Q: The target is a DUF3617 family protein from Pseudocitrobacter faecalis: MKRVKLAAIFAFTLAGSHSAMALDIQPGEWVRESTGKTTHVCYTEKMVAHLKKISPGNETTKEGCTNKYTKNTDTLLVNETICYKQDTKMHSVVEEKKISDTELRMNIKMDLESGGKKASFNTETVEKFVGKECSEASKGKAQK

The starting binder is a nanobody, numbered sequentially along its chain: EVQLVESGGGLVQAGGSLRLSCVASGIPYPLLALAWYRQPPGNERDWVATIALETTYYADSVKGRFTVSRDNAKNTLYLQMNSLEPEDTATYYCWDFGRAIWGQGTLVTVSS

Modelled complex:
């Protein structure tokens, strides 16, 4: 029956499942540790939901910088930035990897030239879940 | 949601000092590479200083007088300006390379 063929085309909505693959971060307060320093960060439900809308390969170019996400899976988010801005050239790759429901690892690779001086960096930051409720400081804004 | 907010500008006599701050908000990623730029009245924005992780870079006109630093726990970039000269008069802007955003600027006026 030809209408059953249209129902099989409705299974084509599986193409929408590509937007369901996104880094799976538990919303709440996390502690980010790097080089002996700590920062509290709030991954809100709104921010986490936004990750599901990121399609790899989409670029934004602004003010001499190009930014894009190159991967977005349930365990890996990769962001690349390339800047050419007065006296500075920068290329960075930031990887956010899910280790578990309570642990993320962020790896940062960066090449920079500024003021005639060059540097390269490769570093890792560990992020650990604190709890579902964010402190006021980690939120950064008054809520209404 | 992502924004940079500068503060600490004002009027100061030549030879004096000021400390500028730039606070980043709404950003889940660490601050990777941040810079100070300045715009003298009627001129283009000029690069002042960059900090990337622990490495600092300075324009020749400010070396030895200005120090850039940051506090990652507070998501704050600093510019310590010493031995100020009238030529340092400008609106000072912070810039985030990772996000390609400016702050609103803070005015520094150095009088003789």

Where do they meet?

A: Mostly on the target's strands, where nonpolar Met90, Met106, Ile108, Met110, Leu112 and Phe121 are accompanied by polar residues such as Arg32, Glu63 and Lys85. All structures and binding effects here are computed, not measured.

Q: Does substituting the binder's Phe97 to Trp damage the interface?

A: Yes, binding likely suffers greatly. Phe97, in CDR3, rests against the target's Cys83, Thr88 and Met90. The mutant has no reliable pose, suggesting that the larger ring does not fit.

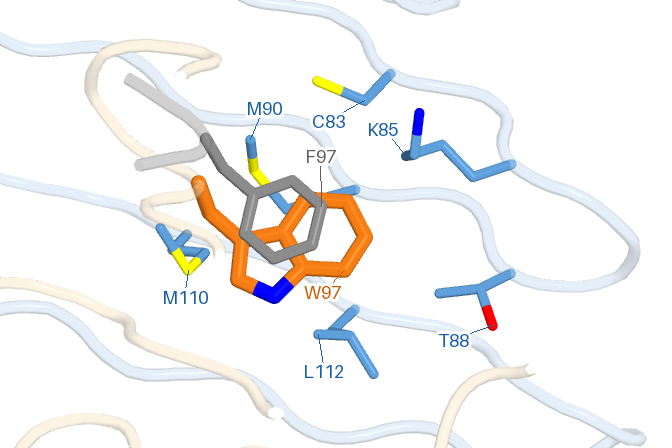
Phe97 to Trp near Cys83, Thr88 and Met90, with the old side chain gray, the new one orange and target residues blue. Throughout, dashed lines are the polar contacts of just the one model drawn; the text follows the consensus of the predictions, so the two can differ.

Q: Do Leu32 to Val and Ile101 to Gln strengthen the binder's hold?

A: No, predicted binding gets weaker. Val32 in CDR1 still meets the target's Ile108, but Gln101 loses a faint touch on target Lys62, and binder Pro30 leaves target Arg32. Either substitution could be responsible.

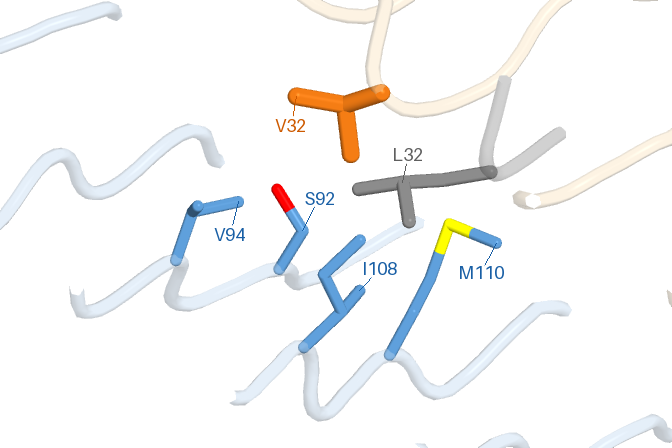
Leu32 to Val near target Val94, Ile108 and Met110.

Q: True or false: Pro28 to Asn, Tyr29 to Glu, Pro30 to Gly and Ala100 to Pro change binding very little.

A: False; predicted binding deteriorates sharply, with no dependable pose. The original CDR1 residues lie against the target's Arg32, Tyr43 and Met106, and Ala100 against its Cys65. Removing the prolines may loosen CDR1, though no substitution is isolated.

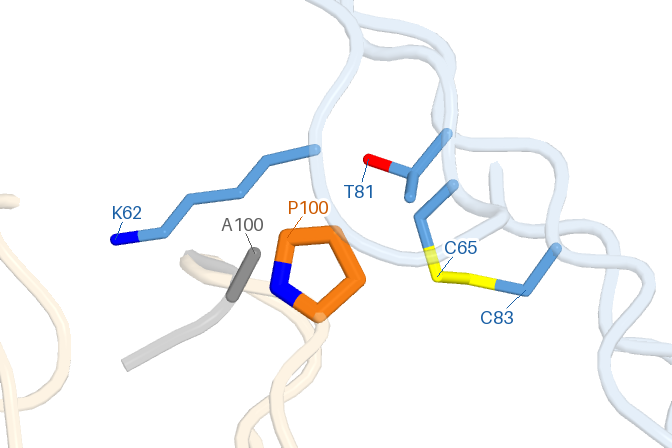
Ala100 to Pro near target Lys62 and Cys65.

Q: Does the mutant with Gly26 to Ser and Pro30 to Leu improve on the running best?

A: No, predicted binding declines. The binder shifts, and Leu30 only grazes the target's Leu77 and Val94, whereas proline sat against its Arg32 and Met106. Ser26 adds only marginal contact.

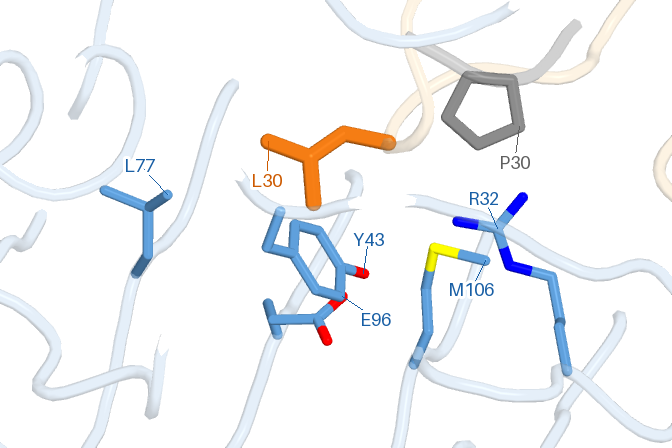
Pro30 to Leu, with the poses overlaid, near target Arg32, Leu77 and Met106.

Q: Do Ala52 to Lys, Leu53 to Phe, Tyr57 to Phe and Ala100 to Leu harm the interface?

A: Yes, binding likely suffers badly, and no trustworthy pose emerges. In CDR2, Ala52 and Leu53 normally touch the target's Phe121, and Tyr57 its Leu112. A long, charged lysine may suit that greasy patch poorly, but the group hides individual effects.

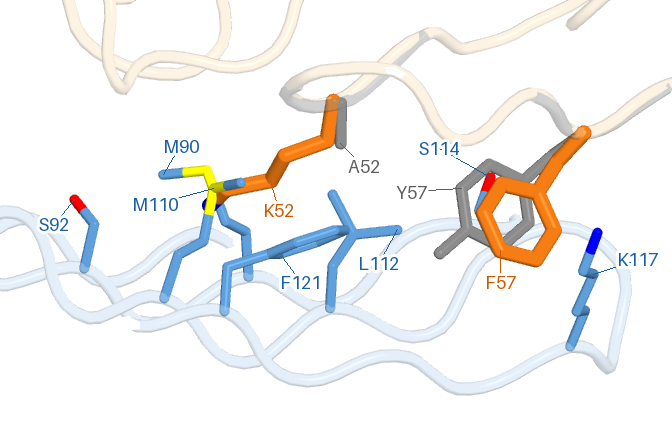
Tyr57 to Phe and Ala52 to Lys, overlaid on the earlier pose, near target Leu112 and Phe121.

Q: Do Pro30 to Leu, Ala52 to Val, Leu53 to Arg and Thr56 to Asn tighten the hold?

A: No, predicted binding gets much weaker, without a credible pose. Added bulk and charge beside the target's Phe121 are plausible causes, as is losing Pro30.

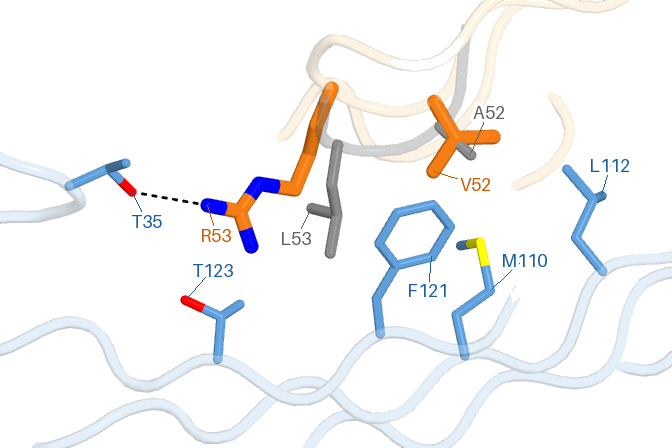
Leu53 to Arg and Ala52 to Val near target Met110 and Phe121.

Q: True or false: Ala52 to Tyr alone makes little difference.

A: False; predicted binding deteriorates severely, and the pose becomes uncertain. Alanine's methyl touches the target's Phe121, where there is probably no room for a ring.

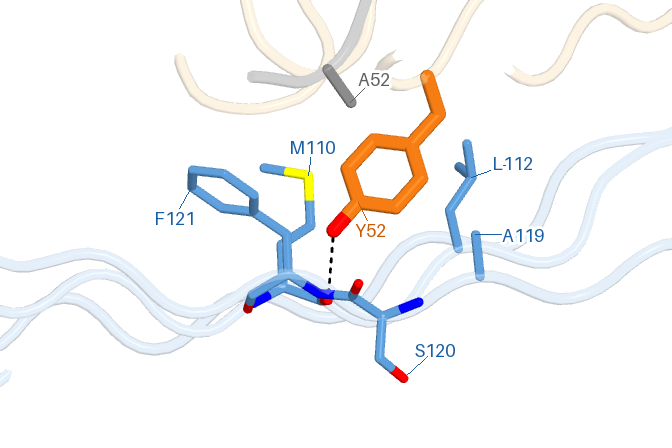
Ala52 to Tyr near target Met110, Leu112 and Phe121.

Q: Does Tyr57 to Phe alone improve on the running best?

A: Yes, predicted binding improves, and this mutant becomes the running best. The ring still lies against the target's Leu112, Ser114 and Lys117, so the hydroxyl seems dispensable. Binder Trp47 gains a backbone hydrogen bond to target Gln86, and binder Thr50 reaches Leu112.

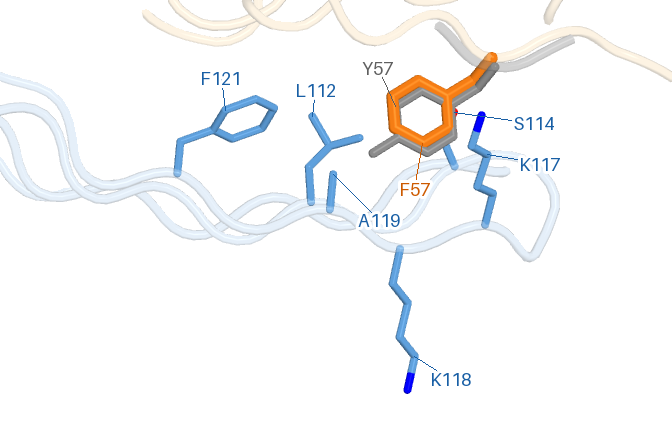
Tyr57 to Phe near target Leu112, Ser114 and Lys117.

Q: Do Leu32 to Tyr, Thr50 to Ile, Leu53 to Ile and Ala100 to Ser damage the interface?

A: Yes, binding likely suffers heavily. The pose shifts: Tyr32 leaves the target's Ile108 and Met110, Ile53 leaves its Phe121, and Ile50 cannot hydrogen-bond to its Ser114. New hydrogen bonds from Tyr32 and Ser100 apparently do not compensate.

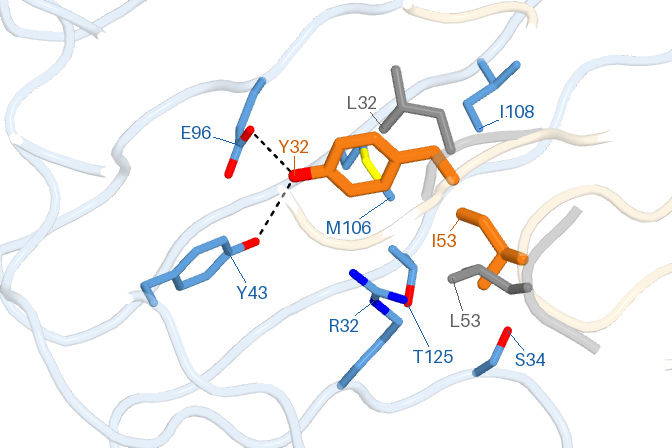
Leu32 to Tyr and Leu53 to Ile, with the poses overlaid, near target Glu96, Met106 and Ile108.

Q: Does Phe57 to Asp strengthen the hold?

A: No, predicted binding gets far weaker, with no settled pose. Although target Lys117 is nearby, a short carboxylate presumably cannot replace a ring covering target Leu112.

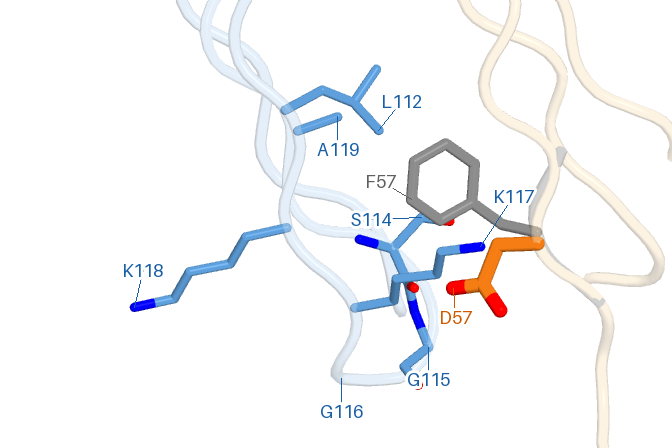
Phe57 to Asp, overlaid on the earlier pose, near target Leu112 and Lys117.

Q: True or false: Phe97 to Pro barely alters binding.

A: False; predicted binding deteriorates greatly. Proline keeps the target's Met90 but loses its Cys83 and Thr88. Together with the tryptophan result, this suggests a space sized for phenylalanine.

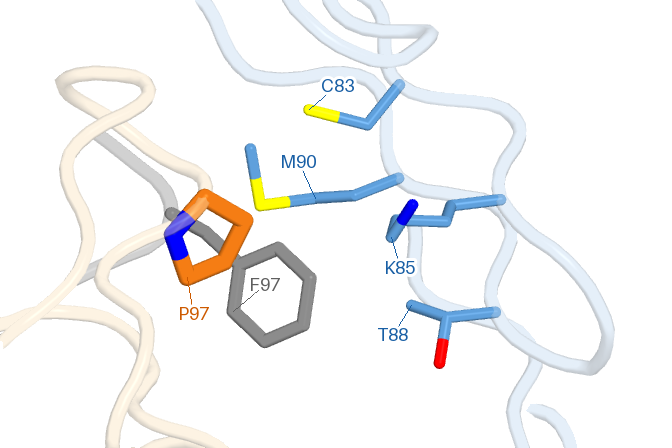
Phe97 to Pro near target Cys83, Thr88 and Met90.

Q: Is the mutant with Leu53 to Phe and Ala100 to Gln an improvement?

A: Yes, predicted binding improves, and both carry forward. Leucine met only the target's Phe121, while Phe53 also spreads over its Ile108, Met110 and Thr123. Gln100 stays against target Cys65 and adds a backbone hydrogen bond to target Lys62. Their separate shares are unclear.

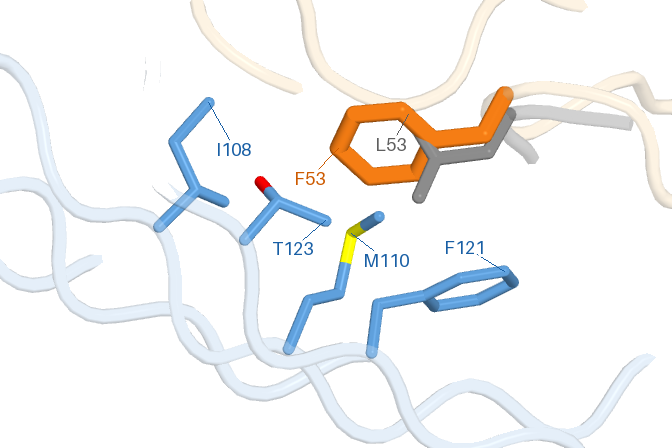
Leu53 to Phe near target Ile108, Met110, Phe121 and Thr123.

Q: Do Tyr29 to Arg, Pro30 to Tyr, Tyr58 to Phe and Gly98 to Asn damage the interface?

A: No, they likely benefit binding, and all join the running best. Tyr29 touched the target's Val94; Arg29 instead forms a salt bridge with its Glu96 and hydrogen bonds to its Tyr69 and Arg32, as binder Pro28 loses its contacts. Tyr30 covers target Val94 and Met106, where proline no longer had steady contact. Asn98 turns glycine's faint touches into hydrogen bonds with target Asn67, Thr81 and Ser92. Phe58 merely brushes the target. Credit belongs to the group.

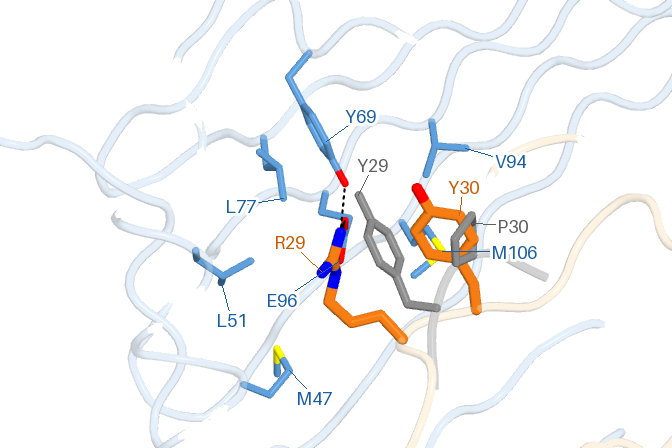
Tyr29 to Arg and Pro30 to Tyr near target Tyr69, Val94, Glu96 and Met106.

Q: Do Ala33 to Met, Thr50 to Asn, Phe53 to Asn and Trp95 to Leu strengthen the hold?

A: No, predicted binding gets much weaker. Asn53 retains only the target's Phe121, and Leu95 loses tryptophan's contact with its Lys85. Those losses may outweigh Met33 settling against target Met90 and Leu112, and Asn50 bonding to target Thr88 and Ser114.

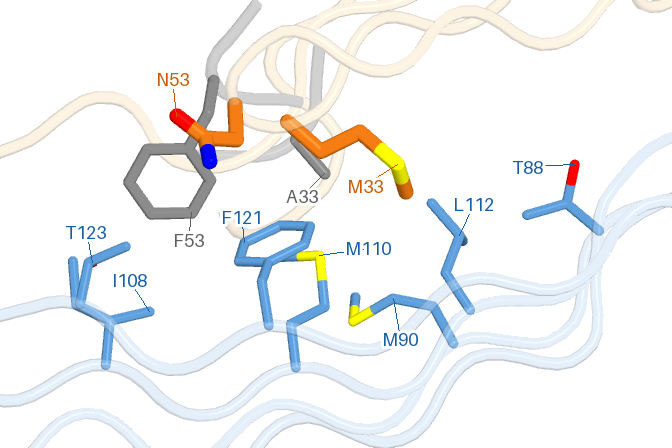
Phe53 to Asn and Ala33 to Met near target Met90, Met110 and Phe121.

Q: True or false: Glu54 to Asp and Gln100 to Ala change binding very little.

A: True, as predicted, so the running best stands. Asp54 preserves the salt bridge to the target's Lys37. Ala100 loses glutamine's hydrogen bonds to the target backbone at Thr60 and Cys65 but keeps its own backbone bond to Lys62, so that side chain appears optional.

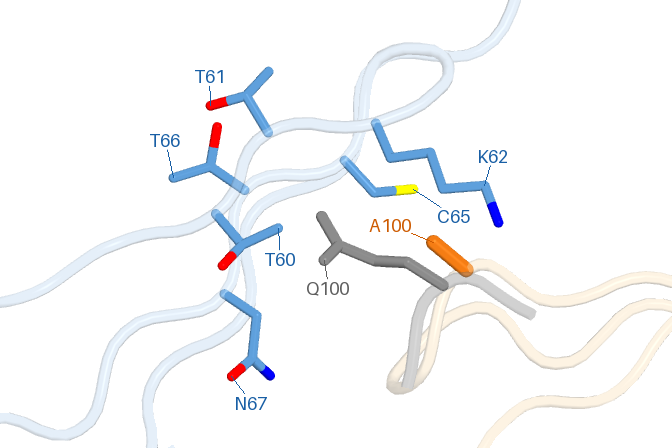
Gln100 to Ala near target Thr60, Lys62 and Cys65.

Q: Do Leu32 to Tyr and Ala52 to Ser improve on the running best?

A: No, predicted binding declines. Tyr32 trades the target's Met110 for its Val94 and Met106, while Ser52 puts a hydroxyl beside its nonpolar Phe121. Either could be the cost.

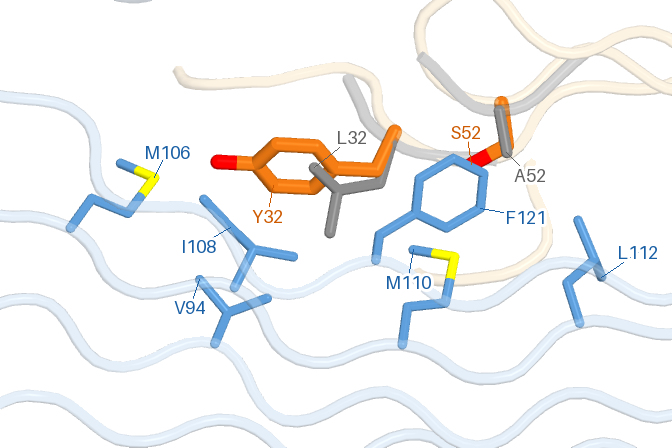
Leu32 to Tyr and Ala52 to Ser near target Ile108, Met110 and Phe121.

Q: Does Phe53 to Leu damage the interface?

A: No, binding likely holds, and the running best keeps Phe53. Leucine loses the target's Ile108 and Thr123 but still covers its Met110 and Phe121, which seems sufficient.

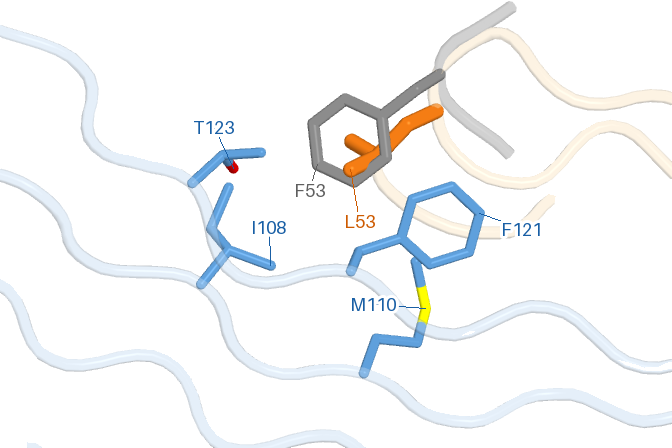
Phe53 to Leu near target Ile108, Met110, Phe121 and Thr123.

Q: Which design is best overall?

A: The one carrying Arg29, Tyr30, Phe53, Phe57, Phe58, Asn98 and Gln100, with a confident modelled interface and far better predicted binding than the start: EVQLVESGGGLVQAGGSLRLSCVASGIPRYLLALAWYRQPPGNERDWVATIAFETTFFADSVKGRFTVSRDNAKNTLYLQMNSLEPEDTATYYCWDFNRQIWGQGTLVTVSS

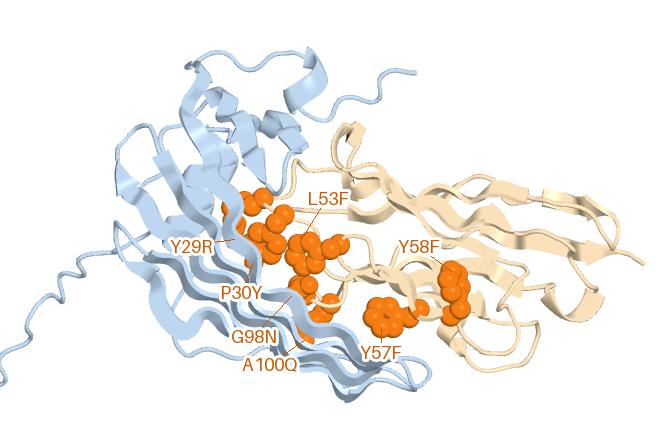
The final complex, with the target pale blue, the binder pale orange and side chains differing from the start as orange spheres.

Q: What does this target want from a binder?

A: The predictions favor well-fitted nonpolar side chains: Phe97 against the target's Cys83, Thr88 and Met90, Phe57 over its Leu112, and small Ala52 with Phe or Leu at 53 beside its Phe121. Leu32 and Trp95 seem worth keeping, though they change only in groups.

Around that core, the predictions favor Arg29 facing target Glu96, Tyr30 over target Val94 and Met106, and Asn98 among polar partners, as a set. Position 54 appears to accept either acid, and 100 Gln or Ala. They argue against Tyr at 52, Asp at 57 and Trp or Pro at 97, and, less certainly, against polar side chains at 53.